User: My starting design is a nanobody against a glutaredoxin from Gammaproteobacteria.

Target: MAKIEIYTKHYCPHCKAAKHTLKRLGLTYREIEVSDNPTRLNEMKNRSQRRTVPQIFVGDHHVGGNDDLVASIRSGNFEQILERQGITHNAK

Nanobody: QLQLVESGGGLVQAGGSMRLSCAASGTSIIVRAGWHRQAPGKQRELVAKILFAIPSYDDSVKGRFTISRDNTKNTVYLQMNSLKVEDTAVYYCAAIGIFDIDETYWGQGTQVTVSS

Folding the sequences together gives this model.
Amino acid sequence: MAKIEIYTKHYCPHCKAAKHTLKRLGLTYREIEVSDNPTRLNEMKNRSQRRTVPQIFVGDHHVGGNDDLVASIRSGNFEQILERQGITHNAK
Amino acid sequence: QLQLVESGGGLVQAGGSMRLSCAASGTSIIVRAGWHRQAPGKQRELVAKILFAIPSYDDSVKGRFTISRDNTKNTVYLQMNSLKVEDTAVYYCAAIGIFDIDETYWGQGTQVTVSS
Repeated sequence: MAKIEIYTKHYCPHCKAAKHTLKRLGLTYREIEVSDNPTRLNEMKNRSQRRTVPQIFVGDHHVGGNDDLVASIRSGNFEQILERQGITHNAK
Repeated sequence: QLQLVESGGGLVQAGGSMRLSCAASGTSIIVRAGWHRQAPGKQRELVAKILFAIPSYDDSVKGRFTISRDNTKNTVYLQMNSLKVEDTAVYYCAAIGIFDIDETYWGQGTQVTVSS
């Protein structure tokens, strides 16, 4: 199940890095592309209280951008977030 | 970076049990690990994987195999019960470390042979 969501734009190196990390960990995610999509951009801004991409969510929990994702993995907080949200990971 | 050493393989009769170990050494801690197997003439296939402490299994081994980890020893285990002849393969450990997410590390493999 794709409880992980990432808001992205075109030509976004940090978005590519965040997606790469999620894929390397075997996690599925839904990409919400906000380039030329004011509705989705406003959705991102309202949910995250941030104006920039990427923005990563696990369920309703706001992880943040790419640097926040990396920091949460390294601290062990990301594991706790996945457990609290009941995330399972599938083969591949 | 990680160096992986598998152990625990060998010969076992069908219905038996065996425990494989994958000890990691180096400057990183396992974040994601898995056991793959390759029988002669077949493609390598994923058997079980673990992300942090969350396991996942191929359907062919579910209920019979258990993957686990010991964070204090940076070691991943595969407990194999109710072994079948079709489980015969070289078993490989693969892992991703917390400080080098871009790198996949592999062990050299350990032979598991299940005789009828």

How does it sit?

Expert: With each chain numbered sequentially, the binder's CDR3 lies against target helix residues H20, R24, I73 and R74, while R32 in CDR1 touches target L25. CDR2 covers target L25, L27, F78, E79 and L82 and reaches the tail around H89. All structures and outcomes here are computed predictions, not measurements.

User: Binder F52 rests on target F78, E79 and L82, and A53's backbone hydrogen-bonds to that glutamate. Would F52->L/A53->E hurt the grip?

Expert: Yes, predicted binding weakens, and no reliable pose emerges. Losing the ring or placing an acid near target E79 could be responsible. The starting design remains the template, the best so far, on which each step builds.

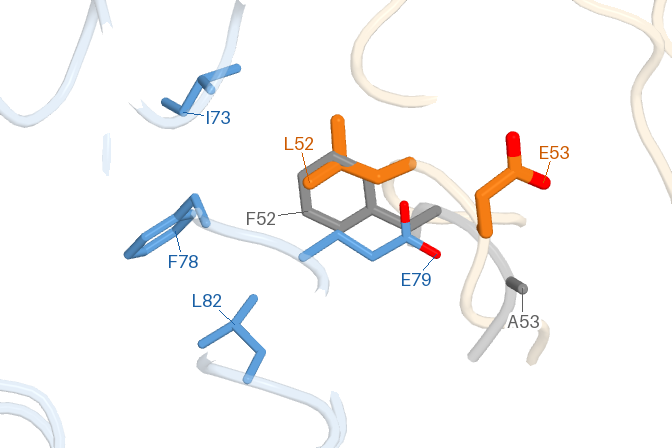
F52->L/A53->E near target F78, E79 and L82, with old side chains gray, new ones orange and target residues blue. The close-ups each come from a single predicted structure, whose polar contacts are dashed; a bond that most other predictions lack is treated as absent in the text.

User: Binder K49 contacts target H89, N90 and A91; I98 touches target I73 and, like F99, R74. Tell me plainly whether K49->S/I98->P/F99->Y helps or harms.

Expert: It helps predicted binding and becomes the template. S49 hydrogen-bonds to target H89, while P98 and Y99 lie against target R74. Binder R32 and S56 gain hydrogen bonds to the tail's backbone, though A53 and I54 lose their bonds. Serine may give the tail room to settle.

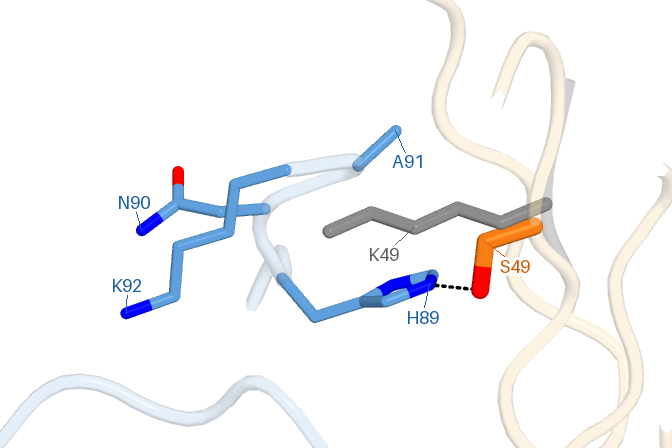
K49->S beside target H89, N90 and A91.

User: Binder R32 hydrogen-bonds to the backbone of target R24 and N90, and D102 to target H20. Does R32->P/D102->T retain, exceed or fall short of the template's binding?

Expert: It is predicted to fall far short, with no dependable pose. Proline cannot bridge helix and tail as arginine does, which may contribute.

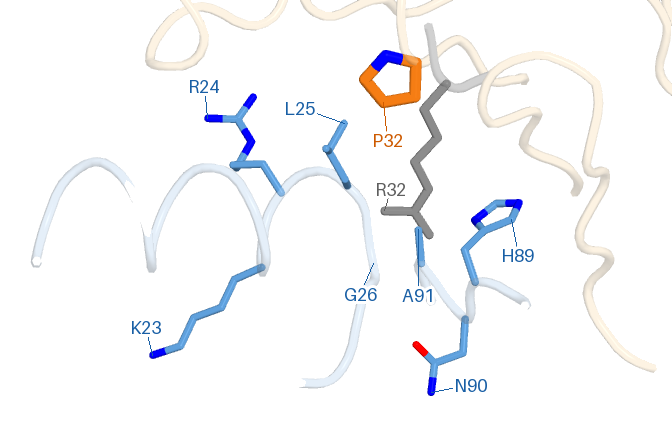
R32->P near target R24, L25 and N90.

User: Binder I54 grazes target L82, I87 and H89, and D102 bonds to target H20. What affinity change is expected for I54->L/D102->R?

Expert: A predicted decrease. L54 still makes little contact, while R102 leans on target H20 and bonds through backbone to target R24. Another positive charge may be unwelcome there.

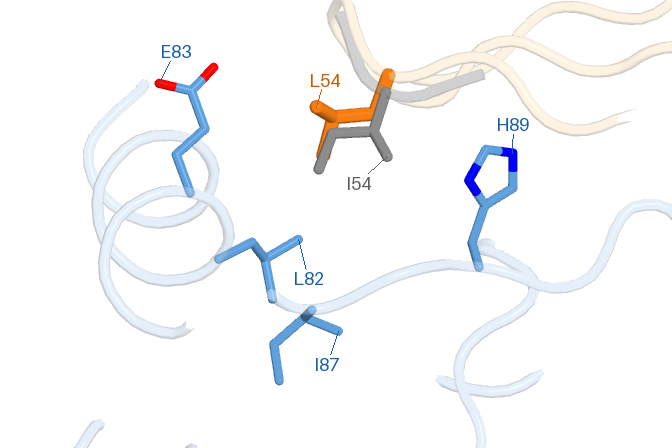
I54->L near target L82, I87 and H89.

User: With those same contacts at stake, is I54->F/D102->W a stronger or weaker candidate?

Expert: Weaker, the predictions suggest. F54 reaches target L82, E83 and H89, and W102 covers target H20, T21 and R24. Binder V31 and S56 lose contacts, however, so the added bulk may shift the fit.

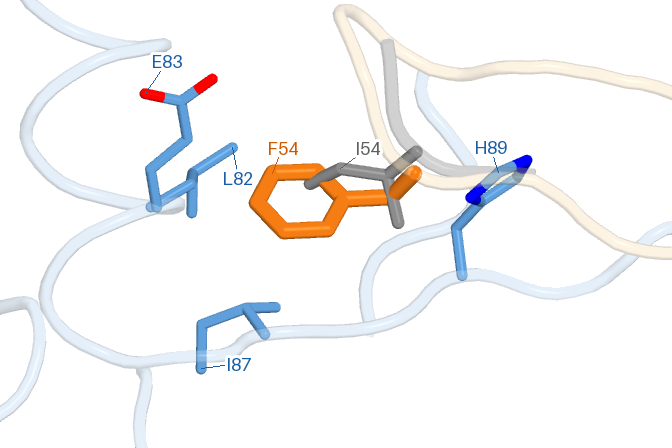
I54->F near target L82, E83 and H89.

User: Binder R32 bridges helix and tail, and F52 sits against target F78 and L82. Should R32->S/F52->R keep, gain or lose binding?

Expert: It is expected to lose a great deal, and its placement is uncertain. Serine is probably too short for the bridge, and arginine ill suited to a hydrophobic patch.

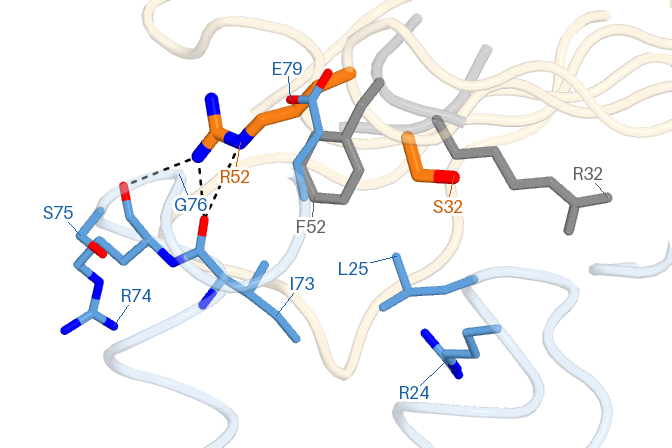
R32->S/F52->R with target R24, L25, R74 and E79.

User: Would R32->K/Y99->K hurt, given that bridge and Y99's contact with target R74?

Expert: Yes, modelled binding weakens. K32 engages only target L25, K99 holds target R74 only through backbone, and binder P98 loses its hydrogen bond. Positive charge alone apparently cannot reproduce the bridge.

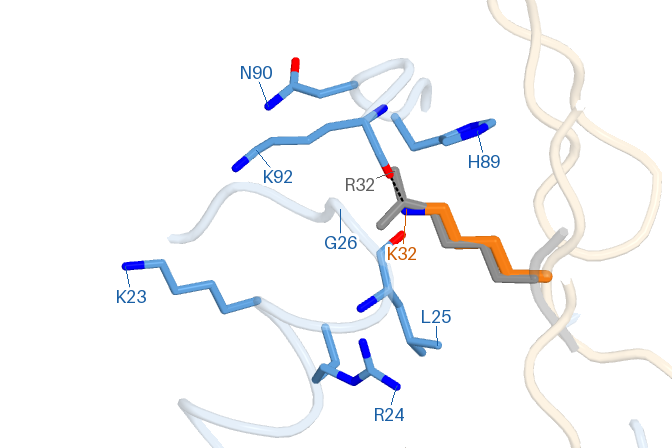
R32->K near target R24, L25 and N90.

User: Binder I54 only brushes the target, while I101 touches target T21 and R24. Does I54->M/I101->L help or harm?

Expert: It helps, by prediction, and becomes the template. M54 meets target L82 and makes a backbone bond with target H89. L101 keeps its backbone bond to target R24 and now lies against target V70 and I73. Better hydrophobic fit plausibly outweighs binder D102's lost bond to target H20.

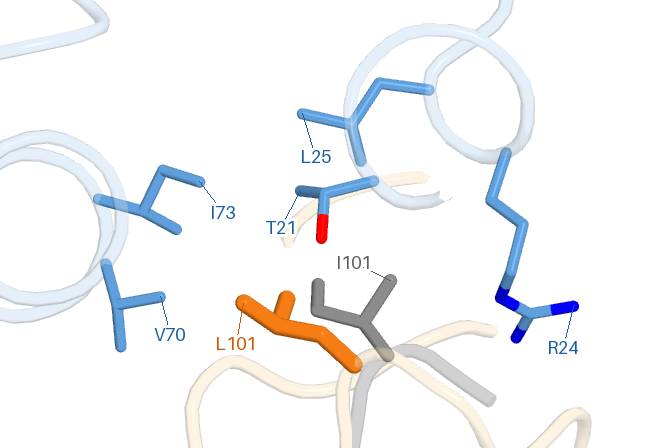
I101->L among target T21, R24, V70 and I73.

User: Binder A53 skims target E79, Y99 touches target R74, and L101 has those new contacts. Does A53->L/Y99->N/L101->Y match, exceed or trail the template?

Expert: Its computed binding trails far behind, without a trustworthy pose. Tyrosine may crowd leucine's site, but the three effects cannot be separated.

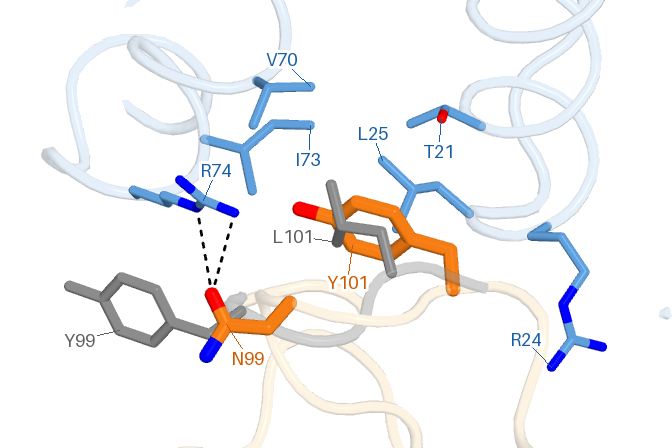
Y99->N/L101->Y near target V70, I73 and R74.

User: Binder A53 hardly reaches target E79, and E103 bonds through backbone to target R24. What change is expected from A53->R/E103->R?

Expert: An increase in predicted affinity, making this the template. R53 forms a salt bridge with target E79, and R103 preserves the backbone bond. The charge pair is a plausible cause, though neither edit is tested alone.

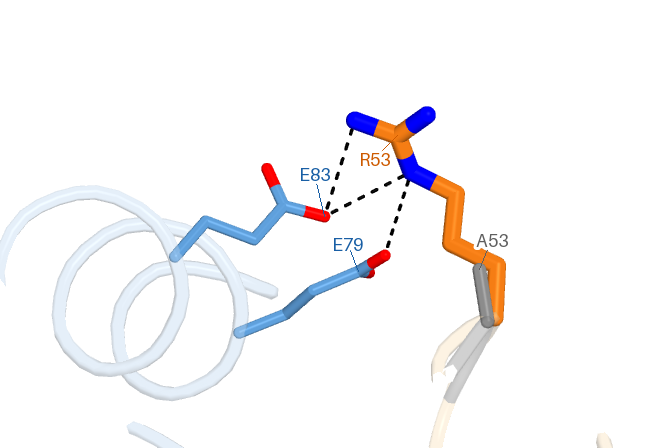
A53->R beside target E79 and E83.

User: Binder F52 still covers target F78, E79 and L82. Is F52->D a stronger or weaker candidate?

Expert: Far weaker, as modelled. D52 loses target F78 and L82 and sits near the acidic target E79 and E83, probably trading hydrophobic contact for repulsion.

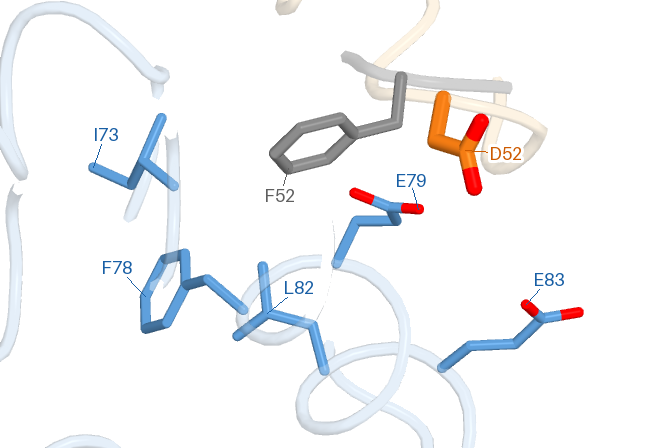
F52->D among target F78, E79, L82 and E83.

User: Binder L51 nestles against target L25, L27 and H89, and R53 pairs with target E79. Would L51->H/R53->H keep, gain or lose binding?

Expert: A large loss is predicted, with no convincing pose. Histidine may be too polar for leucine's site and too weakly charged to replace arginine.

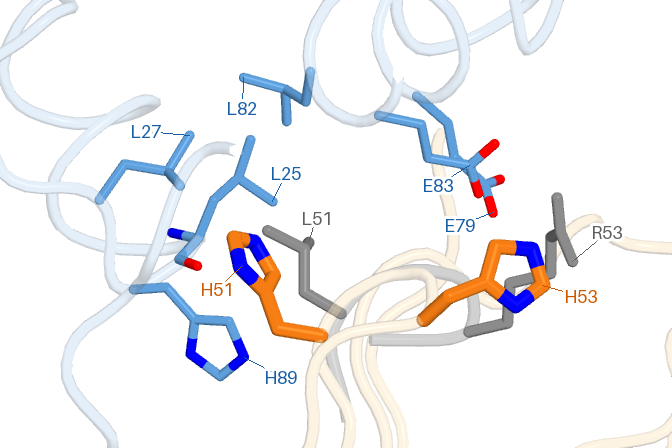
L51->H/R53->H near target L25, L27, E79 and H89.

User: Binder R32 links target R24 and N90, while P98 holds target R74. Would R32->E/P98->H hurt?

Expert: Yes, predicted binding drops sharply. H98 keeps proline's contacts, though binder Y99 slips off target R74. E32 touches target L25 and H89 but loses the bridge, presumably because glutamate cannot donate hydrogen bonds to backbone carbonyls.

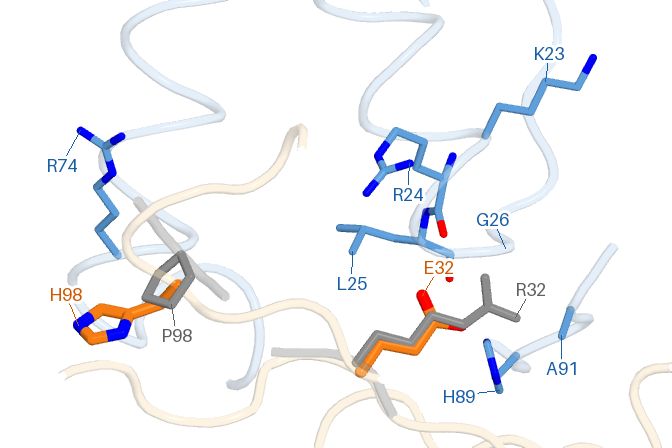
R32->E/P98->H with target R24, L25, R74 and H89.

User: Binder S49 hydrogen-bonds to target H89 and touches target A91. Does reverting with S49->K help or harm?

Expert: It greatly harms predicted binding. K49 bonds to the backbone of target N90, while binder R32 loses its bond there and D58 loses a salt bridge to target K92. This single edit shows that serine matters, perhaps because lysine competes with R32 for the tail.

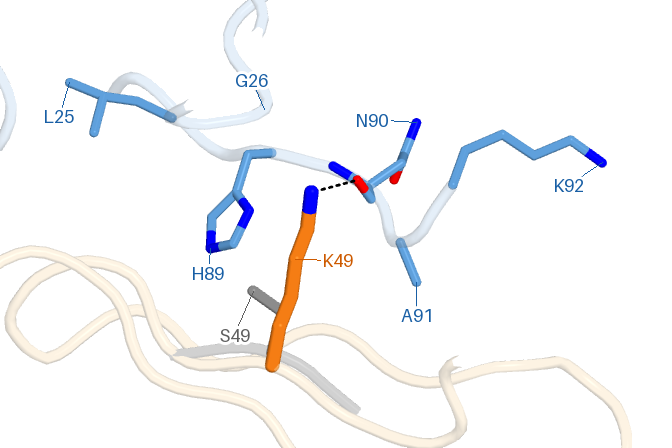
S49->K beside target H89, N90 and K92.

User: Binder V31 touches target I73, and S56 bonds to the backbone of target H89 and A91. Does V31->T/S56->I retain, exceed or fall short of the template's binding?

Expert: It falls far short in the predictions. I56 lies along the tail without those bonds, T31 scarcely reaches target I73, and binder L101 leaves target V70. Looser hydrophobic packing or isoleucine's bulk could be responsible.

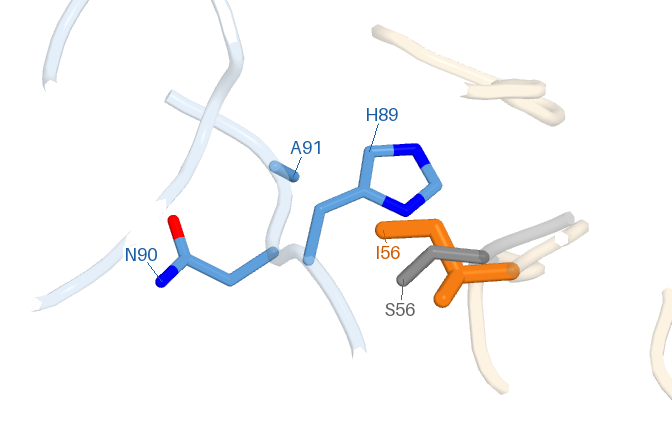
S56->I beside target H89, N90 and A91.

User: Binder R53 pairs with target E79, while D102 now only grazes target H20 and R24. What affinity change should R53->H/D102->R bring?

Expert: A computed decrease. H53 makes a hydrogen bond in place of the salt bridge, R102 stays peripheral, and binder D58 parts from target K92. Poorer charge matching may explain it.

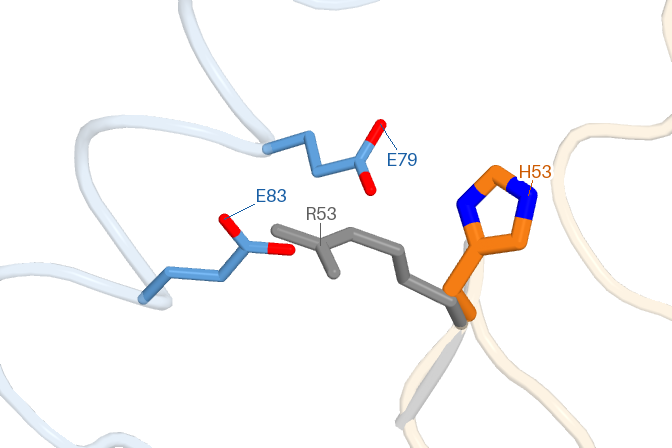
R53->H beside target E79 and E83.

User: Binder S56 still hydrogen-bonds to target H89 and A91. Is S56->A a stronger or weaker candidate?

Expert: Stronger, according to the predictions, so it becomes the template. A56 fits against target H89, N90 and A91, although serine's bonds and binder D58's salt bridge disappear. Isoleucine touches the same residues, so contacts alone do not explain the gain; alanine's small size may allow a closer fit.

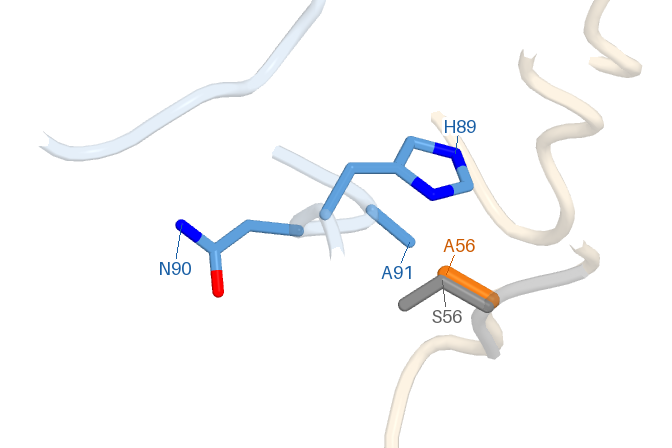
S56->A beside target H89, N90 and A91.

User: Which design is best overall, and what does this target want?

Expert: The latest template, carrying K49->S/A53->R/I54->M/S56->A/I98->P/F99->Y/I101->L/E103->R, is predicted to bind far better than the start.

Final design: QLQLVESGGGLVQAGGSMRLSCAASGTSIIVRAGWHRQAPGKQRELVASILFRMPAYDDSVKGRFTISRDNTKNTVYLQMNSLKVEDTAVYYCAAIGPYDLDRTYWGQGTQVTVSS

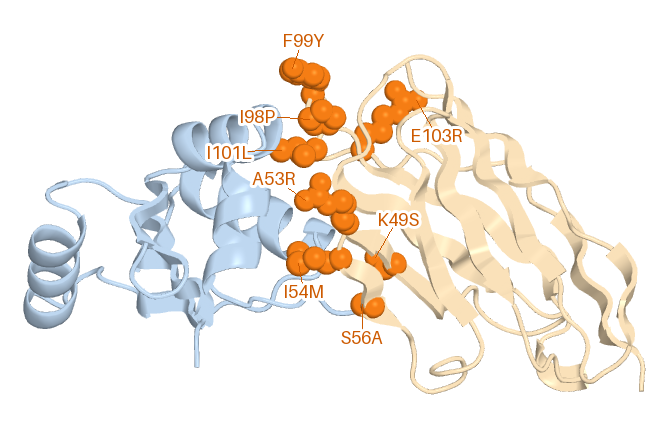
The final complex, with the target pale blue, the binder pale orange and side chains that differ from the start as orange spheres.

The predictions favor hydrophobic coverage: binder F52 on target F78 and L82, L51 on target L25 and L27, M54 on target L82, and V31 and L101 around target I73. They favor arginine at binder position 32 to join helix and tail, with small S49 and A56 beside that tail. In CDR3, P98 and Y99 hold target R74, while positions 101 and 103 bond through backbone to target R24. Binder R53 seems to suit the acidic surface near target E79, though its salt bridge is not evident in the final model.

The clearest things to avoid in the binder, shown by single edits, are aspartate at 52 and lysine at 49. Combined edits argue less firmly against replacing R32, making 31 or 51 polar, or placing bulky side chains at 56 or 102.